User: How does this starting minibinder sit on its target, an AAA-like domain-containing protein from Cyanophyceae?

Target: MVDGIVKKILILSANPKDTSKQYLIQLHGLSWNDSQVEQLINLVDGHPYLLRVVLYEIARGRITLNRLLETAPTEEGCYSEHLRRHLLNLQEDEELLAAFKRVLAVAQPVDVGNTAAFKLRSMGLVKLRGNSVIPLCDLYRQYFGDRLEVR

Starting binder: SSPLAQLILRVIKIVLKKHPWNEDQFRELLGEMELVTIEPKADALAETGGDPEVEALYEEMFEEVRSEGYEIFEESQKEQEAAAQ

Backbone model:
């Protein structure tokens, strides 16, 4: 309710003459410092699509950064549909699923073989580190590690 | 400049500080950042009855982001070139 009230006040307080400038200035969730922005970038490793998803929700006044970071790797977060689609696609290919579980099981890059590595990369789940792979970003490591019961 | 533009520019700056991207990767980021403004712009227009001044301000805001974003990108390229020497 509080977030909804704040969004409504910002929109309704937009006076046509003052409104253009005041409306843009009054977007509540946009007073982040560099440390907060860095936390977001570290979670998604700067990937543009993943940044857009969260910034879009913040710009709409739907969620604060702290709430977003708390919920992002869960089914309650703004990424849940995106992550669920990847999860279902993985579960249709047992060899690929097993390879991805190996990637999630350790902090170091893992050599899963060329075929699995390139398939996982083409799905956007991993990035290459030499002949090995690591998860695309920490968001994926957290979500898939939990959902696939790795650890 | 607007708080939304300032947030987007901070994201661009910190991303490029951490990632030595080429121009194609930067342009992908810039394109995604423009999409961040779509719903807030639509909401503002709906609440102001389609006020053309509101539309113009959102367009000017992102033109500022694009221009300053390229300045940040060009500085990042100079830093990458210096590090390679």

Model: All structures and binding effects described here are computed, not measured. The binder's first helix lays Leu7, Val11, Ile14 and Val15 across a hydrophobic patch formed by the target's Trp32, Val37, Ile41, Leu51 and Leu55. At its edge, binder Arg10 pairs with target Asp34, and binder Lys18 hydrogen-bonds to target Asn42. The second helix follows the target's Pro48, Arg52, Leu55 and Tyr56, with binder Glu32 and Glu39 forming salt bridges to target Arg52 and Arg60. From the third helix, Tyr58 rests on target Leu24.

User: Each step alters the running best, initially this design. Would p.Leu4Met + p.Leu29Arg + p.Glu32Leu + p.Leu35Phe change its binding?

Model: Yes, predicted binding is far weaker, and no reliable pose emerges. Binder Leu32 cannot keep the salt bridge to target Arg52, and Arg29 puts a charge where leucine lay against target Pro48. Either could hurt, but neither is tested alone here.

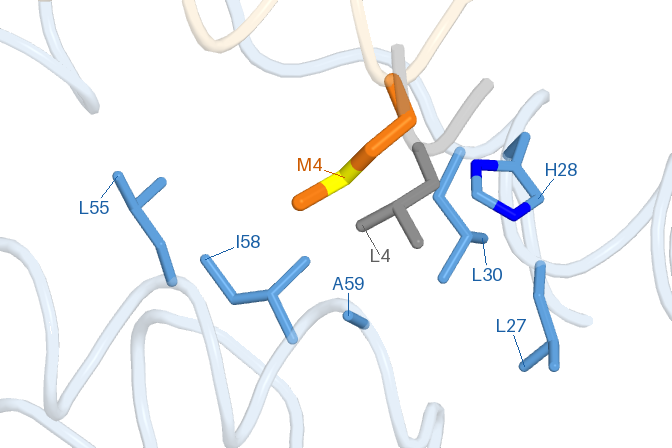
Binder p.Leu4Met near target Leu27, Leu30 and Ala59, with the old side chain gray, the new one orange and target residues blue. Dashes in these pictures mark polar contacts in a single prediction; the description keeps to bonds found in a majority of the models.

User: Is p.Leu4Met + p.Val15Ser + p.Val36Phe + p.Asp43Phe bad news for binding?

Model: Yes, very bad news in the prediction. Met4 and both phenylalanines find more target surface, but Ser15 only grazes target Ile41, which valine covered. The binder shifts, and its Leu7 and Val11 lose target Leu55 and Leu51. The new contacts seem a poor exchange for the central ones.

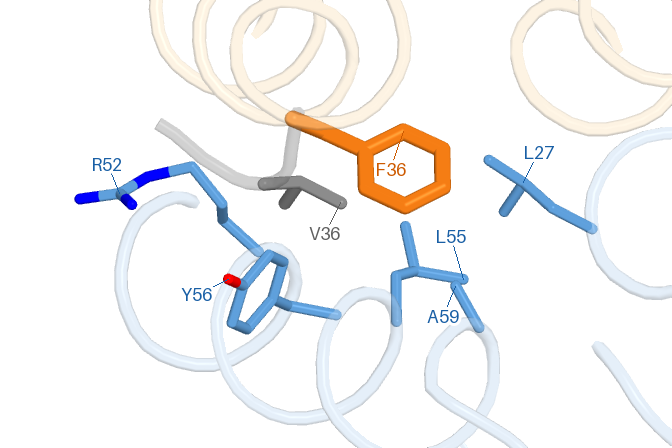
Binder p.Val36Phe with target Arg52, Leu55, Tyr56 and Ala59.

User: I need a binder at least as good as the running best. Does p.Val11Gly clear that bar?

Model: No, it is predicted to fall far short, with no dependable pose. Binder Val11 nestles among target Val37, Leu51 and Leu55. Glycine probably leaves a hole there and may also loosen the helix.

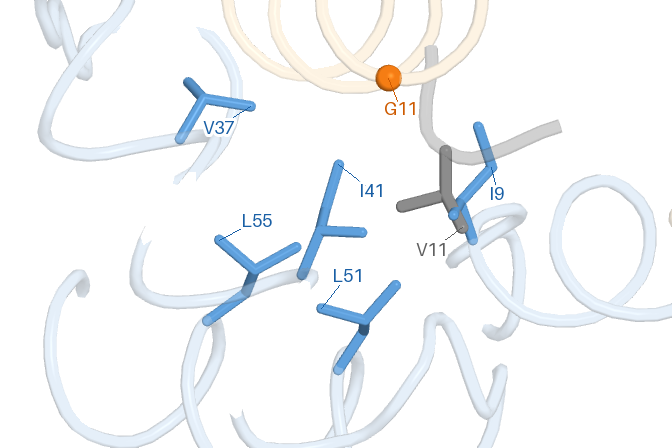
Binder p.Val11Gly with target Val37, Leu51 and Leu55.

User: Verdict on p.Leu7Phe + p.Lys18Trp?

Model: Strongly detrimental, as modelled, and the binder cannot be placed with confidence. Its Leu7 fits against target Trp32 and Leu55, while its Lys18 runs along target Ile41 to reach Asn42. Rigid rings may be too bulky at either site.

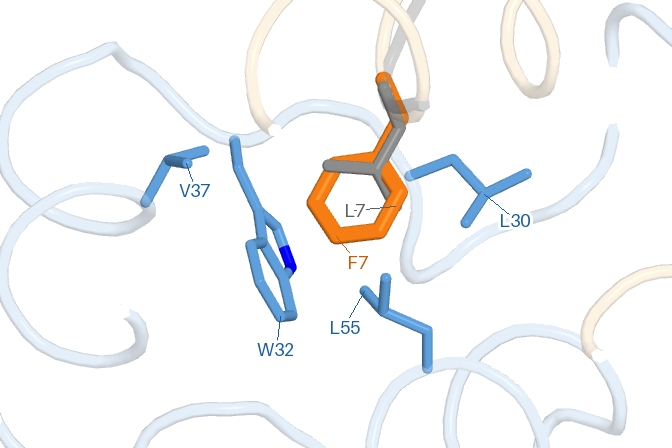
Binder p.Leu7Phe near target Trp32 and Leu55, with the variant laid onto the earlier pose.

User: Say whether p.Leu35Arg + p.Glu53Arg raises binding.

Model: It doesn't; it lowers predicted binding. Binder Arg35 still lies against target Arg52, as leucine did, but now brings like charges together, a plausible penalty. Position 53 only skims the target before and after. The pose moves, and binder Lys18 comes off target Ile41.

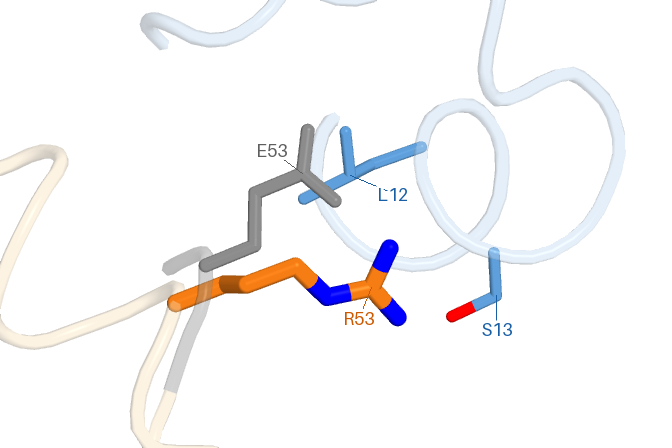
Binder p.Glu53Arg near target Leu12 and Ser13, with the old binder laid onto the new pose.

User: Would p.Leu4Ile + p.Leu29Ile + p.Leu57Lys + p.Tyr58Asp bind any differently from the running best?

Model: Yes, far more weakly by prediction, without a trustworthy pose. Binder Asp58 replaces the ring lying on target Leu24 with a charge, and Ile29 reshapes the side chain meeting target Pro48. Binder Leu4 and Leu57 had only glancing contacts. The blame cannot be apportioned.

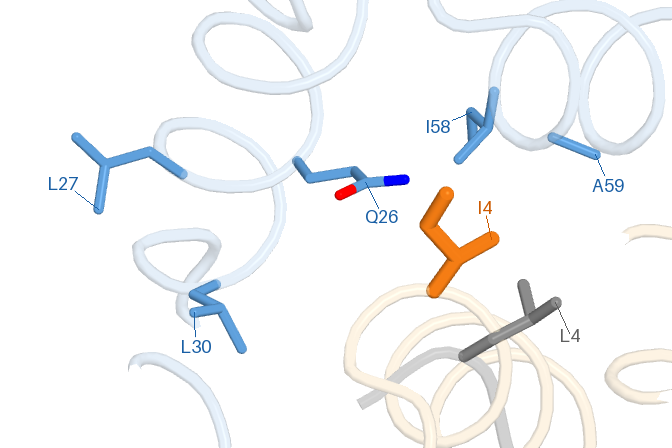
Binder p.Leu4Ile near target Leu27, Leu30 and Ala59.

User: Is p.Val36Leu + p.Glu39Val bad news?

Model: Yes, the computed loss is large, and no convincing pose remains. Binder Val36 sits against target Arg52 and Leu55, where leucine may be too long. Val39 gives up glutamate's polar bonds to target Tyr56 and Arg60, and its branched shape suits helices less well. The two effects are not separable.

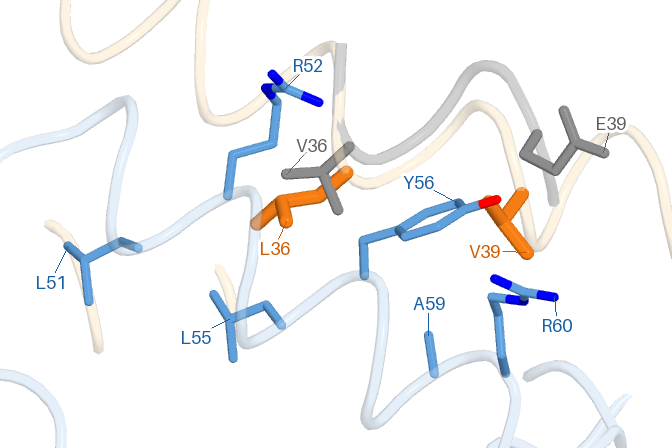
Binder p.Val36Leu + p.Glu39Val with target Arg52, Leu55, Tyr56 and Arg60.

User: Does p.Glu39Met at least match the running best?

Model: Yes, and it surpasses it in predicted binding, becoming the running best. In a shifted pose, binder Met39 keeps contact with target Tyr56 but gives up the hydrogen bond to it and the salt bridge to target Arg60. Those bonds are evidently dispensable. A flexible, nonpolar chain may suit the tyrosine ring better, though the contacts alone do not explain the gain.

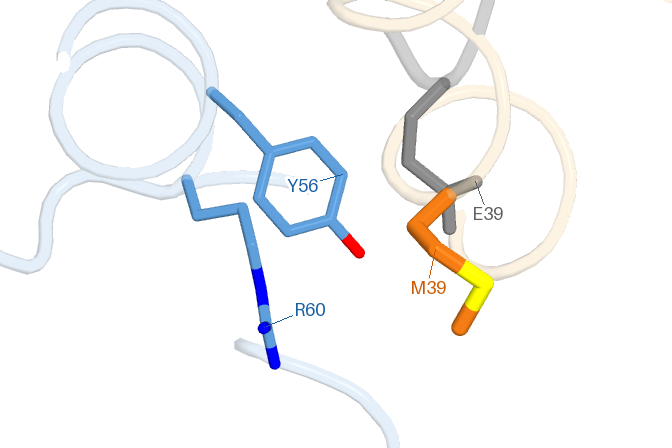
Binder p.Glu39Met with target Tyr56 and Arg60.

User: Verdict on p.Lys18Leu + p.Glu32Phe + p.Met39Asn + p.Glu47Gly?

Model: Detrimental, according to the prediction. Binder Leu18 touches target Ile41 but cannot hydrogen-bond to Asn42. Phe32 spreads toward target Leu55, Tyr56 and Ala59, sacrificing the Arg52 salt bridge. Asn39 hydrogen-bonds to target Tyr56, and Gly47 drops a marginal contact. The pose shifts, and the added nonpolar contacts apparently fail to repay the losses.

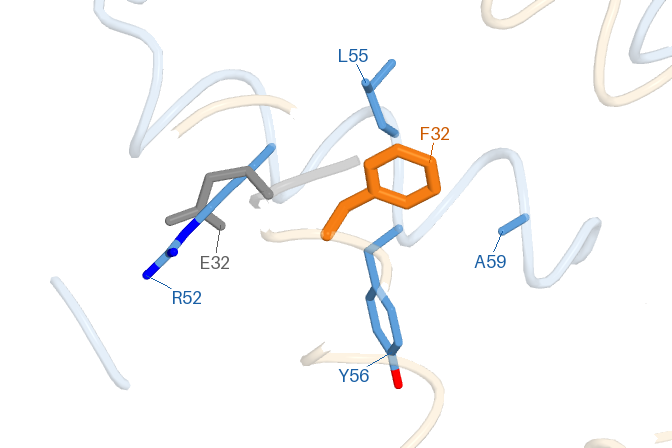
Binder p.Glu32Phe with target Arg52, Leu55, Tyr56 and Ala59, the old binder laid onto the new pose.

User: Say whether p.Pro3Tyr + p.His19Asn + p.Glu47Trp + p.Val54Leu raises binding.

Model: It doesn't; predicted binding drops sharply. Binder Tyr3 loses proline's close fit with target Gln26 and Leu30, and Asn19 loses histidine's hydrogen bond to the target's Asp45 backbone. Trp47 and Leu54 find little or nothing to hold. The binder moves and its Leu7 leaves target Trp32, which may contribute.

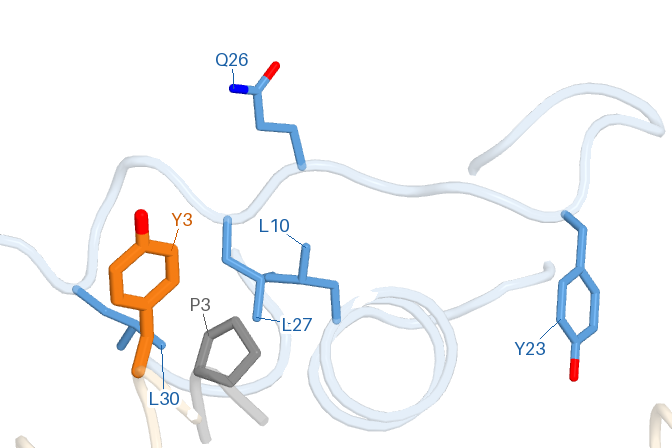
Binder p.Pro3Tyr near target Leu10, Gln26 and Leu30.

User: Would p.Asp43Pro make any difference?

Model: Yes, modelled binding is weaker. Binder Asp43 only brushes the target, and Pro43 makes no lasting contact. Proline lacks the backbone hydrogen a helix needs, so it probably distorts the second helix. Consistent with that, binder Leu29 and Glu32 slip off target Pro48, although binder Trp21 gains contacts.

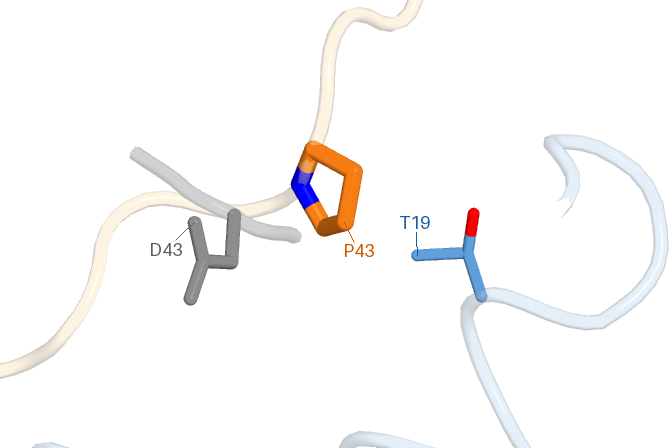
Binder p.Asp43Pro near target Thr19, with the old binder laid onto the new pose.

User: Is p.Glu32Tyr bad news for the binder?

Model: Yes, predicted binding is much weaker. The pose shifts, and binder Tyr32 lies against target Arg52, Leu55 and Tyr56, losing glutamate's salt bridge to Arg52 and its contacts with Pro48 and Tyr49. Variants with leucine or phenylalanine here also fare worse, and this lone substitution suggests the acidic side chain matters.

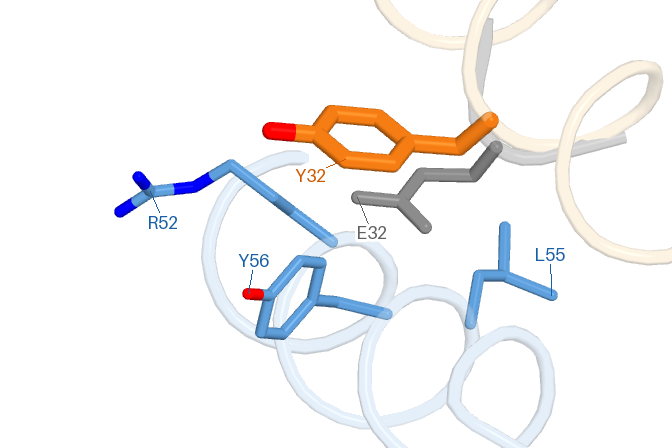
Binder p.Glu32Tyr with target Arg52, Leu55 and Tyr56, the old binder laid onto the new pose.

User: Does p.Ile14Thr + p.Met61Gln give me something at least as good as the running best?

Model: Yes, it is predicted to bind better, and both substitutions carry forward. Binder Thr14 keeps isoleucine's contacts with target Val37 and Ile41 but no longer presses on Asp34. Position 61 has no steady contact either way. The pose adjusts, and binder Arg10 gains a hydrogen bond to the target's Asn33 backbone. A smaller, partly polar residue may suit this acidic rim, but neither substitution can be credited alone.

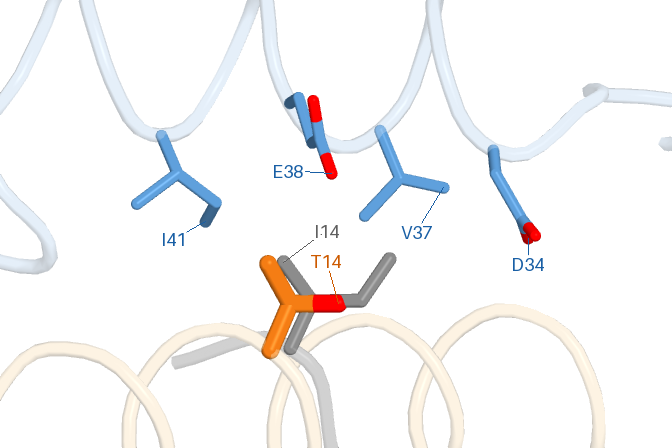
Binder p.Ile14Thr with target Asp34, Val37, Glu38 and Ile41.

User: Verdict on p.Leu4Asn + p.Glu53Gln?

Model: Heavily detrimental in the model. In the running best, binder Leu4 rests on target Leu30 and Ala59, and binder Glu53 pairs with target Lys21. Polar Asn4 scarcely reaches the target, Gln53 lets go, and in the shifted pose binder Asp51 also loses its salt bridge to Lys21. Both nonpolar and ionic losses could contribute.

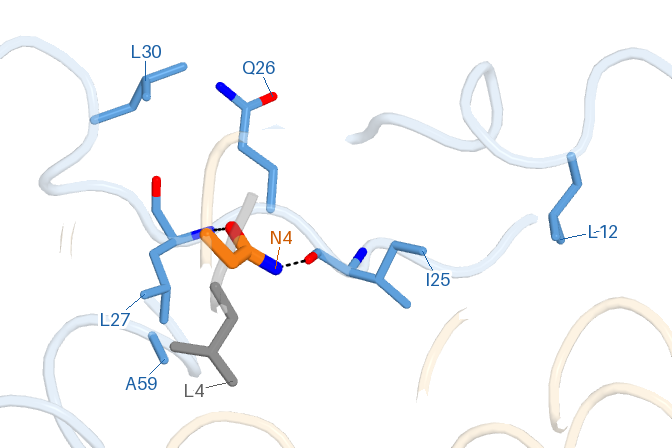
Binder p.Leu4Asn near target Leu27, Leu30 and Ala59.

User: Say whether p.Lys18Arg raises binding.

Model: It doesn't; predicted binding is about flat, so the running best stays. Binder Arg18 keeps lysine's contacts with target Ile41 and Asn42 and adds a salt bridge and backbone hydrogen bond to Glu38. Binder Asp51 meanwhile loses target Lys21, perhaps offsetting that.

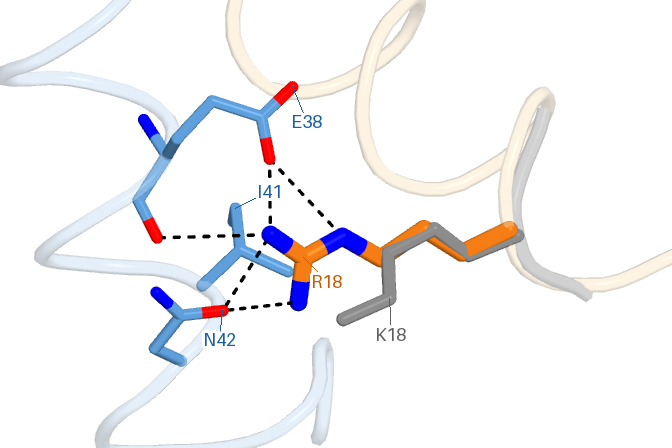
Binder p.Lys18Arg with target Glu38, Ile41 and Asn42.

User: Would p.Glu47Gln bind differently from the running best?

Model: No, essentially no differently by prediction, and it is not kept. Binder Glu47 just grazes target Lys8, and Gln47 just grazes target Tyr23. The pose shifts and binder Asp51 again parts from target Lys21, suggesting that neither this pairing nor the charge at 47 matters much.

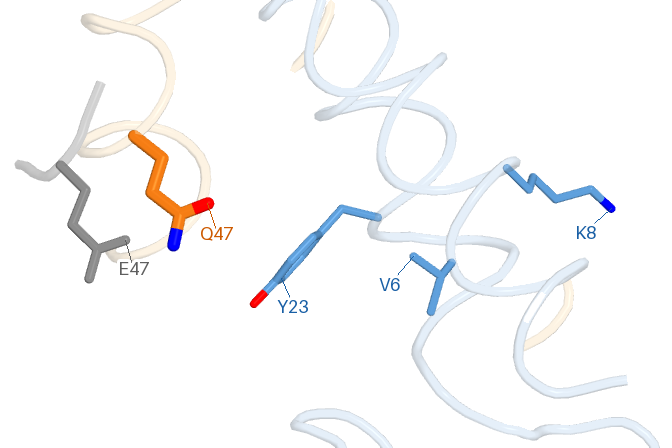
Binder p.Glu47Gln near target Lys8 and Tyr23.

User: Is p.Lys18Arg + p.Pro40Val + p.Glu53Leu + p.Leu57Ala bad news?

Model: No, it is good news for predicted binding and becomes the running best. Binder Arg18 again pairs with target Glu38, and Val40 stays on target Tyr56, possibly regularizing the helix by replacing proline. Leu53 gives up the target's Lys21 but escapes a like-charge approach to its Asp18, while Ala57 leaves target Ile11. The binder resettles, its Leu7 gaining target Leu55 and its Arg10 gaining Asn33 and Val37. Arg18 alone is neutral, so the benefit presumably involves the other substitutions.

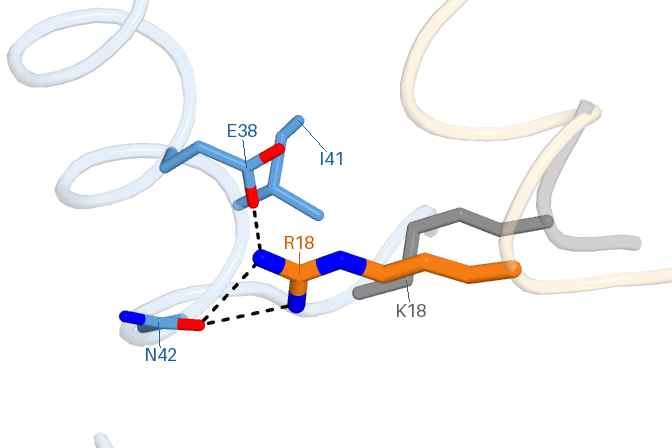
Binder p.Lys18Arg with target Glu38, Ile41 and Asn42.

User: Which design is best overall?

Model: This last one, with a confidently modelled interface and far better predicted binding than the start. It carries p.Ile14Thr + p.Lys18Arg + p.Glu39Met + p.Pro40Val + p.Glu53Leu + p.Leu57Ala + p.Met61Gln.

Final binder: SSPLAQLILRVIKTVLKRHPWNEDQFRELLGEMELVTIMVKADALAETGGDPLVEAAYEEQFEEVRSEGYEIFEESQKEQEAAAQ

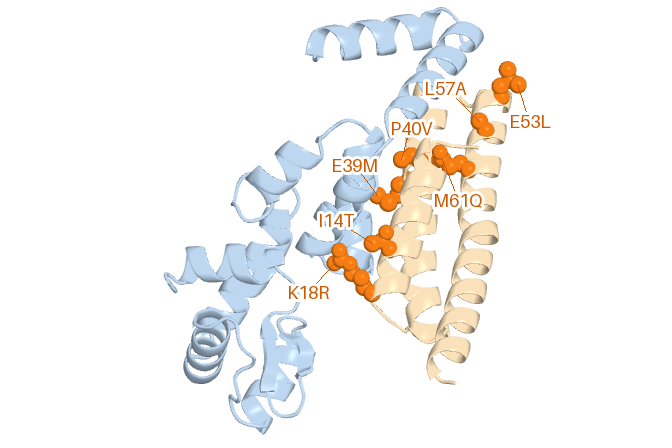
The whole final complex, target pale blue and binder pale orange, with side chains that differ from the start as orange spheres.

User: What does this target want from a binder?

Model: The predictions favor moderately sized nonpolar side chains on its hydrophobic patch, with binder Leu7, Val11, Met33 and Val36 covering target Trp32, Leu51 and Leu55, and binder Leu4 and Leu29 alongside. Of these, only Val11 is tested alone. Around the patch, they favor complementary charge and hydrogen bonding: binder Glu32 against target Arg52, Arg10 against target Asp34, and lysine or arginine at 18 reaching target Asn42. Methionine at binder position 39 suits target Tyr56, and threonine is accommodated at 14.

They disfavor glycine at binder position 11, aromatic replacements for Glu32, proline at 43 and, less certainly, positive charge beside target Arg52. Bulkier side chains and extra contacts are no guarantee of a predicted gain, particularly when the central contacts slip.